The target was a DUF6194 domain-containing protein from Deinococcus, possibly a single domain of it: MPRPFLTVLRNSGGMDEQEMLTALRELFPRAEVTEAMNAFFWFAEGDERKLMPFLTLVTTDEHDRASRLSREGAYRLNFSLTPAEYASRFGPLPKARADWGVVDTGFDYAAPDRLMPHPIYAPLGWACIVRPGRESFEALVPLLRAAYERALT

The starting design was a 64-residue minibinder: MKEEIKIVLKSELHMVQQDKAYAKENGIDSDTKMNYGDGVYTYMEYLDLQEKELRKKLKELEAQ

In silico complex, binder last:
Amino acid sequence: MPRPFLTVLRNSGGMDEQEMLTALRELFPRAEVTEAMNAFFWFAEGDERKLMPFLTLVTTDEHDRASRLSREGAYRLNFSLTPAEYASRFGPLPKARADWGVVDTGFDYAAPDRLMPHPIYAPLGWACIVRPGRESFEALVPLLRAAYERALT
Amino acid sequence: MKEEIKIVLKSELHMVQQDKAYAKENGIDSDTKMNYGDGVYTYMEYLDLQEKELRKKLKELEAQ
Repeated sequence: MPRPFLTVLRNSGGMDEQEMLTALRELFPRAEVTEAMNAFFWFAEGDERKLMPFLTLVTTDEHDRASRLSREGAYRLNFSLTPAEYASRFGPLPKARADWGVVDTGFDYAAPDRLMPHPIYAPLGWACIVRPGRESFEALVPLLRAAYERALT
Repeated sequence: MKEEIKIVLKSELHMVQQDKAYAKENGIDSDTKMNYGDGVYTYMEYLDLQEKELRKKLKELEAQ
């Protein structure tokens, strides 16, 4: 059997993109969402500069290629953590980089449903997760709320 | 829409600028060169290229 369509993430059992977008809009009803370039950027209400989203959802490899988001059904949530939140989950901020600027953390950045350092911005305290399942998403809600609360101040 | 694209590009540019500042401040400006597709660069050289590309995209968008 030829393998022209072996990379399909849709069948992994995670929340699909629309399911995730619906959940995030319910979680953050007052946040301002900017949709462009195959990405969704959440900004806290009142953020006039819109330089720093507290949460993003990206669906393609045009922003970075670490997570192979070209696979059908793939997307990645990205959000900031405090230094304490990052350290408790991952240890010290990464210092080594590899091809395409991807931080060397030992994680498979294409693996679904695994909270990980952000492949590019982990040195700035960012984390990510590819196509989380419902249980993982619900476990992340306190971290996502904390990121939102920090953006409000 | 054009305004939404500007917002995303400006945000990405801001993140590259923060990454550059962090790398300089913490001595992560290594002489180690890595493959970035179209060439072999240090991380700081790569960030400089990313910044230039984002500024170019913003300029082109403003000219339309």

The site had two parts. The binder's first helix lay across target T34, M37, F41, F43 and L51 and continued toward Y121, P123 and L124. A binder strand paired with the target backbone at D99 and W100, while the second helix reached target R97. All structures and changes in binding described here were computed, and none was measured. Each round made replacements in the baseline, the best design up to that point.

## Round 1

I7P+H14M+I28A caused a large fall in predicted affinity. Binder I7 had packed against target T34, F43 and K50, but proline reached only F43. Proline lacks a backbone NH and may have distorted the helix, since neighbouring residues also shifted their contacts. Binder M14 added target M52 to its L51 contact, and position 28 remained peripheral.

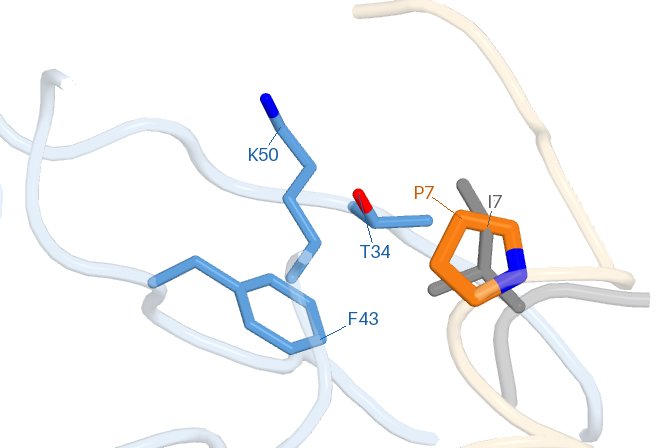
I7P beside target T34, F43 and K50, with the old side chain in gray, the new one in orange and target residues in blue. The close-ups each come from a single predicted structure, whose polar contacts are dashed; a bond that most other predictions lack is treated as absent in the text.

## Round 2

With S11L+E12Q+Q18Y, predicted affinity decreased sharply, and the binder could not be placed reliably. Binder S11 had hydrogen-bonded to the backbone of target L51, and E12 to target H63. Leucine cannot make the first bond and needs more room, which may have contributed. Binder Q18 had only grazed target L124.

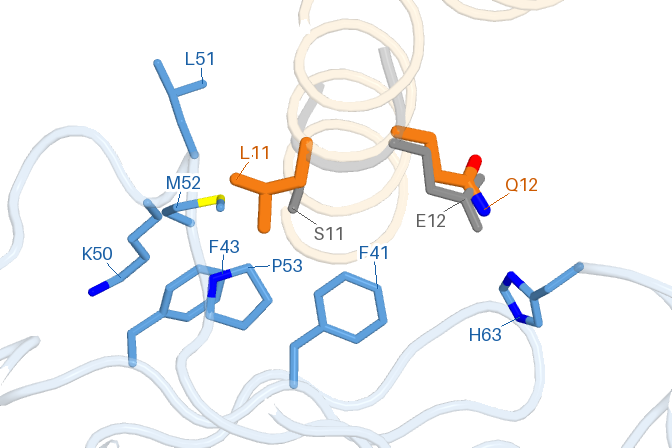
S11L and E12Q overlaid on the baseline pose, near target F41, L51 and H63.

## Round 3

Predicted affinity fell steeply with I7F+Y22F+Y43V, and the pose became uncertain. Valine could not reproduce binder Y43's hydrogen bond to target R97, and a ring at position 7 may have fitted poorly against target T34, F43 and K50. Binder Y22, which had rested on target P123 and L124, lost only its hydroxyl.

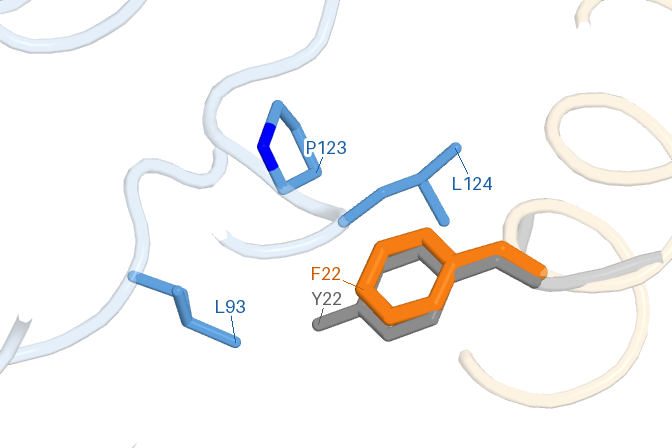
Y22F overlaid on the baseline pose, near target L93, P123 and L124.

## Round 4

I7V+Q18N+Y22E also brought a large decrease in predicted affinity, with no dependable pose. The side chains at 7 and 18 were shortened, and a charge replaced the ring facing target P123 and L124. Poorer coverage of nonpolar surface was a plausible cause.

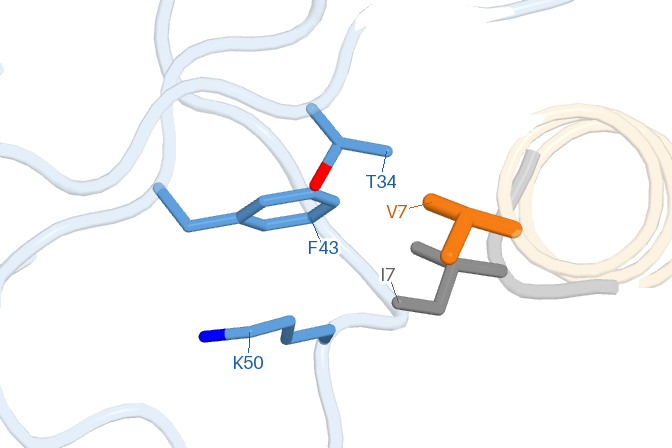
I7V overlaid on the baseline pose, near target T34, F43 and K50.

## Round 5

Under E12P+Y22F+Y43H, predicted affinity dropped far below the baseline. Binder H43 kept the hydrogen bond to target R97. However, P12 lost the bond to target H63, and F22 no longer held steady contact with the target. A proline in mid-helix could have displaced position 22, so the missing hydroxyl was not necessarily responsible.

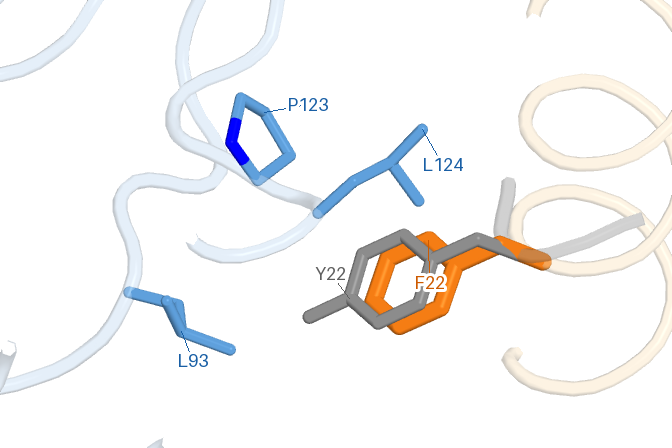
Y22F beside target L93, P123 and L124.

## Round 6

L9I+E12I+N35D lowered predicted affinity greatly and left the binding mode unresolved. Binder L9 had packed on target M37, and isoleucine at 12 could not hydrogen-bond to target H63. Aspartate at 35 would have put a negative charge beside target D99, possibly disfavouring the strand pairing.

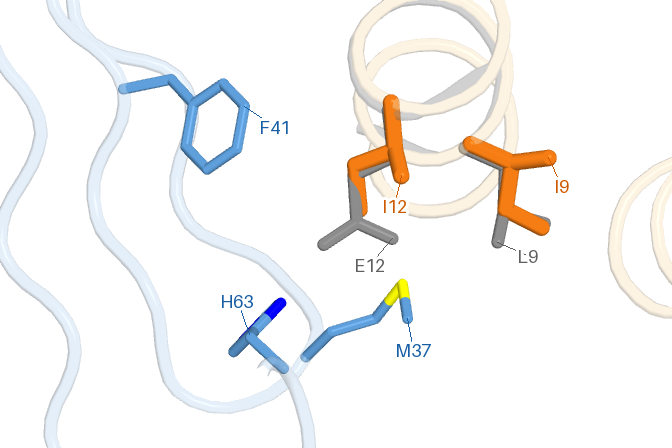
E12I and L9I overlaid on the baseline pose, near target M37, F41 and H63.

## Round 7

Predicted affinity rose with E12Y+D19Q+N35K, which became the baseline. Binder Y12 traded the hydrogen bond to target H63 for packing on both H63 and F41, aromatic partners well suited to tyrosine. Binder Q19 gave up the salt bridge to target R97 but stayed against Y121. Binder K35 preserved the backbone bonds to target D99 and W100, and its positive charge may have complemented D99, although no salt bridge appeared. The gain could not be assigned to any single replacement.

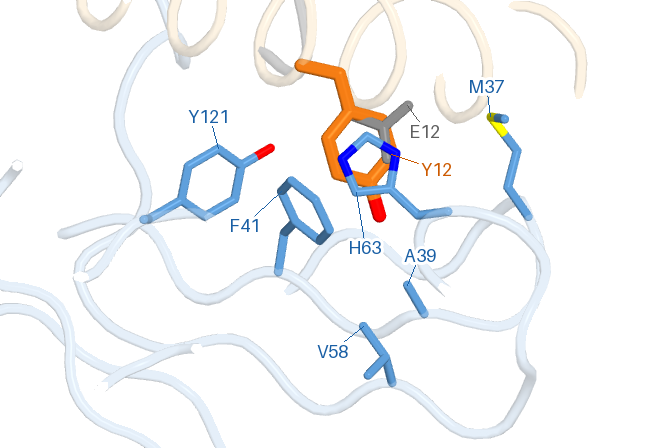
E12Y beside target F41, H63 and their neighbours.

## Round 8

E4L+V8L+Y22W produced a steep fall in predicted affinity, and no pose was trustworthy. Binder V8 had sat among target A36, M37 and F41, where leucine may have been too large. The replacements also altered the side chains against target T34 and against P123 and L124.

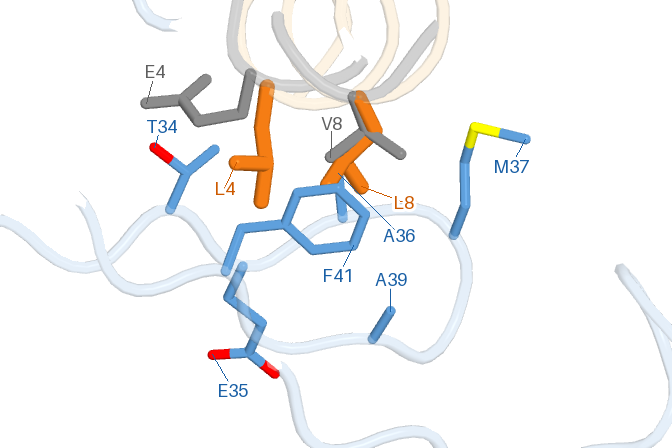
V8L and E4L overlaid on the baseline pose, near target T34, A36, M37 and F41.

## Round 9

For I7V+L9F+Q18F, predicted affinity decreased greatly, again without a reliable placement. Valine offered less surface to target T34, F43 and K50, while rings replaced the side chains touching target M37 and L124. Adding hydrophobic bulk was evidently not sufficient here.

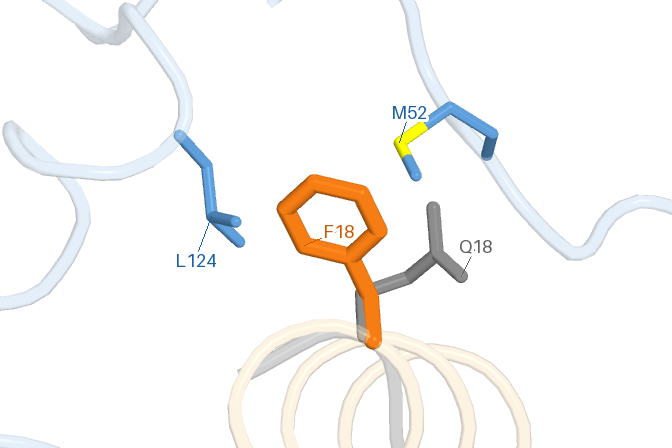
Q18F overlaid on the baseline pose, near target M52 and L124.

## Round 10

S11N+K35A+Y43L sent predicted affinity sharply down, and the binder adopted a different pose. Position 11 left target F41 and L51 for L124, A35 no longer paired with target D99 and W100, and L43 had no stable contact in place of the bond to target R97. Anchors in both parts of the site were lost, though which replacement triggered the move was unclear.

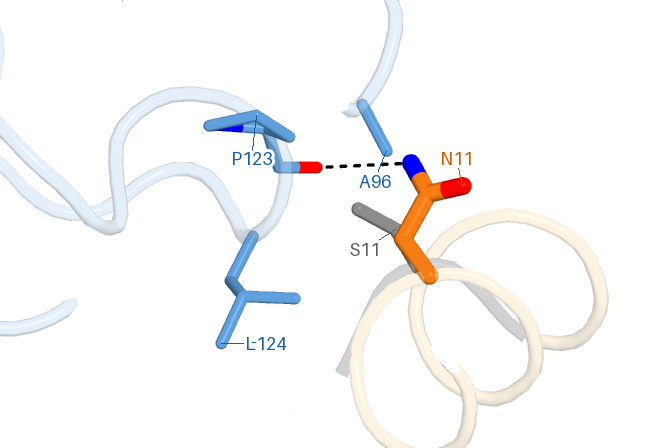
S11N near target A96, P123 and L124, with the old binder overlaid on the new pose.

## Round 11

A large decrease in predicted affinity followed V8E+Y22Q+K35Y, whose pose was uncertain. Glutamate would have brought a charge into the nonpolar patch at target A36, M37 and F41, which is usually costly. The binder also lost its ring against target P123 and its positive charge beside D99.

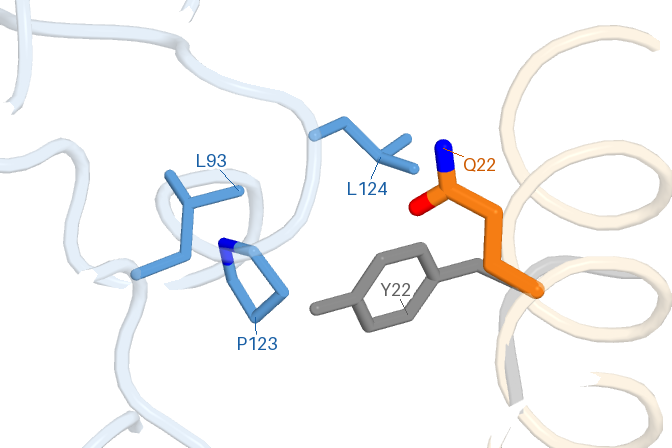
Y22Q overlaid on the baseline pose, near target L93, P123 and L124.

## Round 12

With E4Q+M34F+Y43Q, predicted affinity increased, and this variant became the baseline. Binder M34 had packed only on target G101, whereas F34 spread across R97, A98, D99 and G101. Binder Q43 kept the hydrogen bond to target R97 and added one to the K95 backbone, as an amide can both donate and accept. Binder Q4 stayed on target T34.

Nearby, binder D29 formed a backbone bond with target K95, and Q19 hydrogen-bonded to R97, although a few packing contacts elsewhere were lost. A closer fit along this stretch of the target probably explained the shared gain.

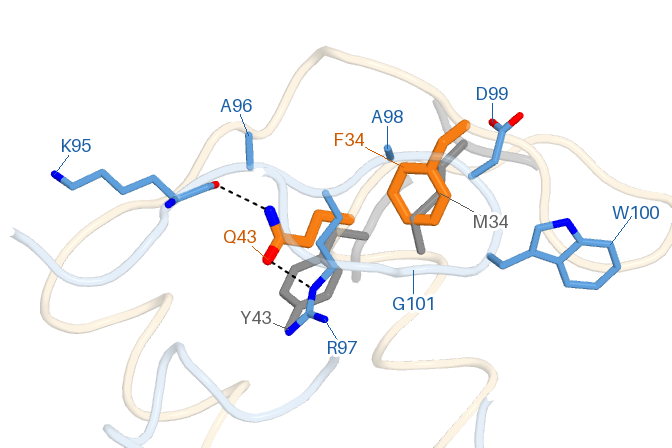
M34F and Y43Q beside the target segment from K95 to G101.

## Round 13

Predicted affinity fell heavily with Q19I+G27I+K35N. Binder I19 gained packing on target P123 but lost the hydrogen bond to R97. The backbone bonds from binder positions 35 and 29 also disappeared. Asparagine at 35 had paired normally in the starting design, so the cause may have lain elsewhere, perhaps in replacing the flexible loop glycine at 27.

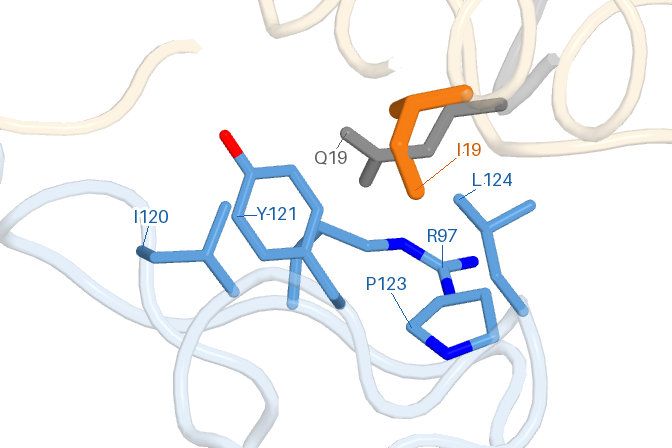
Q19I beside target R97, Y121, P123 and L124.

## Round 14

Q4E+H14R+Q43A decreased predicted affinity. Binder R14 still packed on target L51 and M52 but came close to the like-charged R49. Binder A43 lost the bonds to target K95 and R97, and D29 lost its hold on K95 and A96. These changes apparently outweighed some new contacts along the first helix. Position 4 remained on target T34.

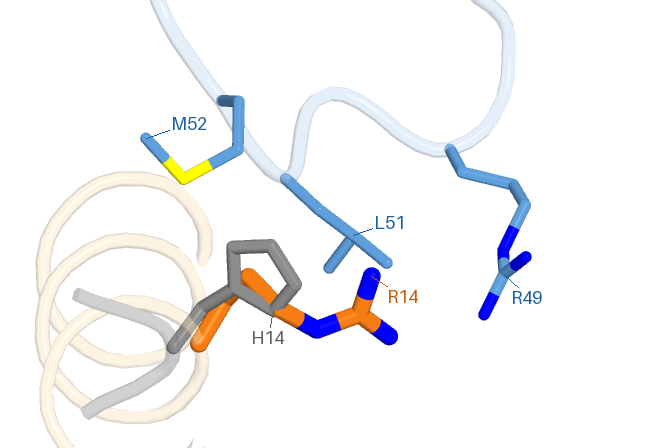
H14R beside target R49, L51 and M52.

## Round 15

After V8R+L9V+Y12Q, predicted affinity was far lower and the pose was undetermined. All three binder positions had packed on the patch formed by target M37, F41 and H63. A long charged side chain, a shorter aliphatic one and the loss of a ring probably suited that surface poorly.

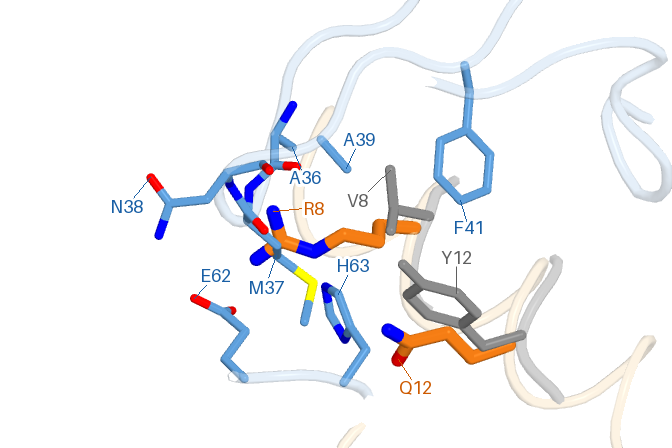
Y12Q and V8R overlaid on the baseline pose, near target M37, F41 and H63.

## Round 16

Predicted affinity fell with K10F+I28Y+D29M. Binder F10 scarcely reached target L51, like the lysine before it. Binder Y28 gained packing on target K95, but M29 and Q43 both lost their hydrogen bonds to that residue's backbone. The binder loop may have shifted, with the new packing failing to compensate.

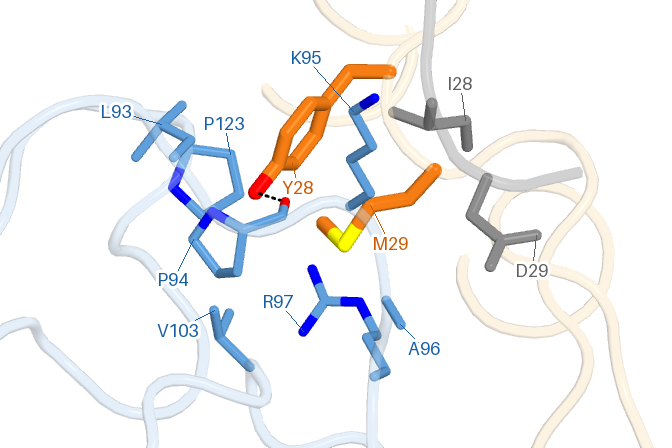
D29M and I28Y beside target K95, A96 and R97.

## Round 17

V8F+G37V+Q43Y led to a large fall in predicted affinity, with no convincing pose. Phenylalanine may have crowded target M37 and F41, and valine may have strained the binder loop near target W100. Tyrosine at 43 had bonded to target R97 in earlier designs, but not to K95.

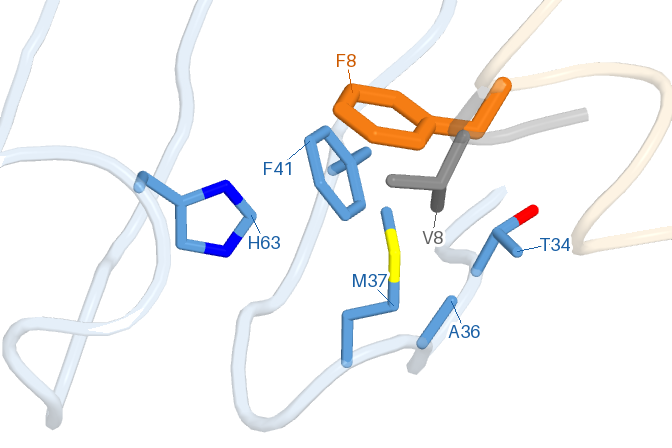
V8F overlaid on the baseline pose, near target A36, M37 and F41.

## The resulting design

The best design came from round 12 and carried E4Q+E12Y+D19Q+M34F+N35K+Y43Q. It had a confidently modelled interface and higher predicted affinity than the start: MKEQIKIVLKSYLHMVQQQKAYAKENGIDSDTKFKYGDGVYTQMEYLDLQEKELRKKLKELEAQ

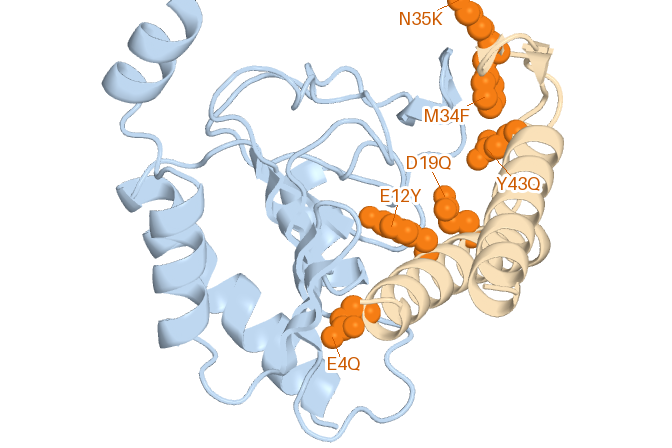
The final complex, with the target in pale blue, the binder in pale orange and side chains differing from the start as orange spheres.

## What the predictions favored

Because replacements always came in groups, individual preferences remained inferences. Along the binder's first helix, the predictions favored I7 against target T34, F43 and K50, compact V8 and aliphatic L9 at M37, and a small S11 bonding to the L51 backbone. They also favored aromatic rings at 12, against target F41 and H63, and at 22, near P123.

In the other part of the site, they favored binder F34 lying along target R97 to G101, K35 pairing with D99 and W100, glutamines at 19 and 43 bonding to R97, and D29 and Q43 holding the K95 backbone.

Changes to avoid, judging by the variants with lower predicted affinity, were prolines in the first helix, bulk or charge at 8, like charges near target R49 or D99, branched residues in place of loop glycines, and hydrophobic replacements that sacrificed hydrogen bonds to target K95 or R97.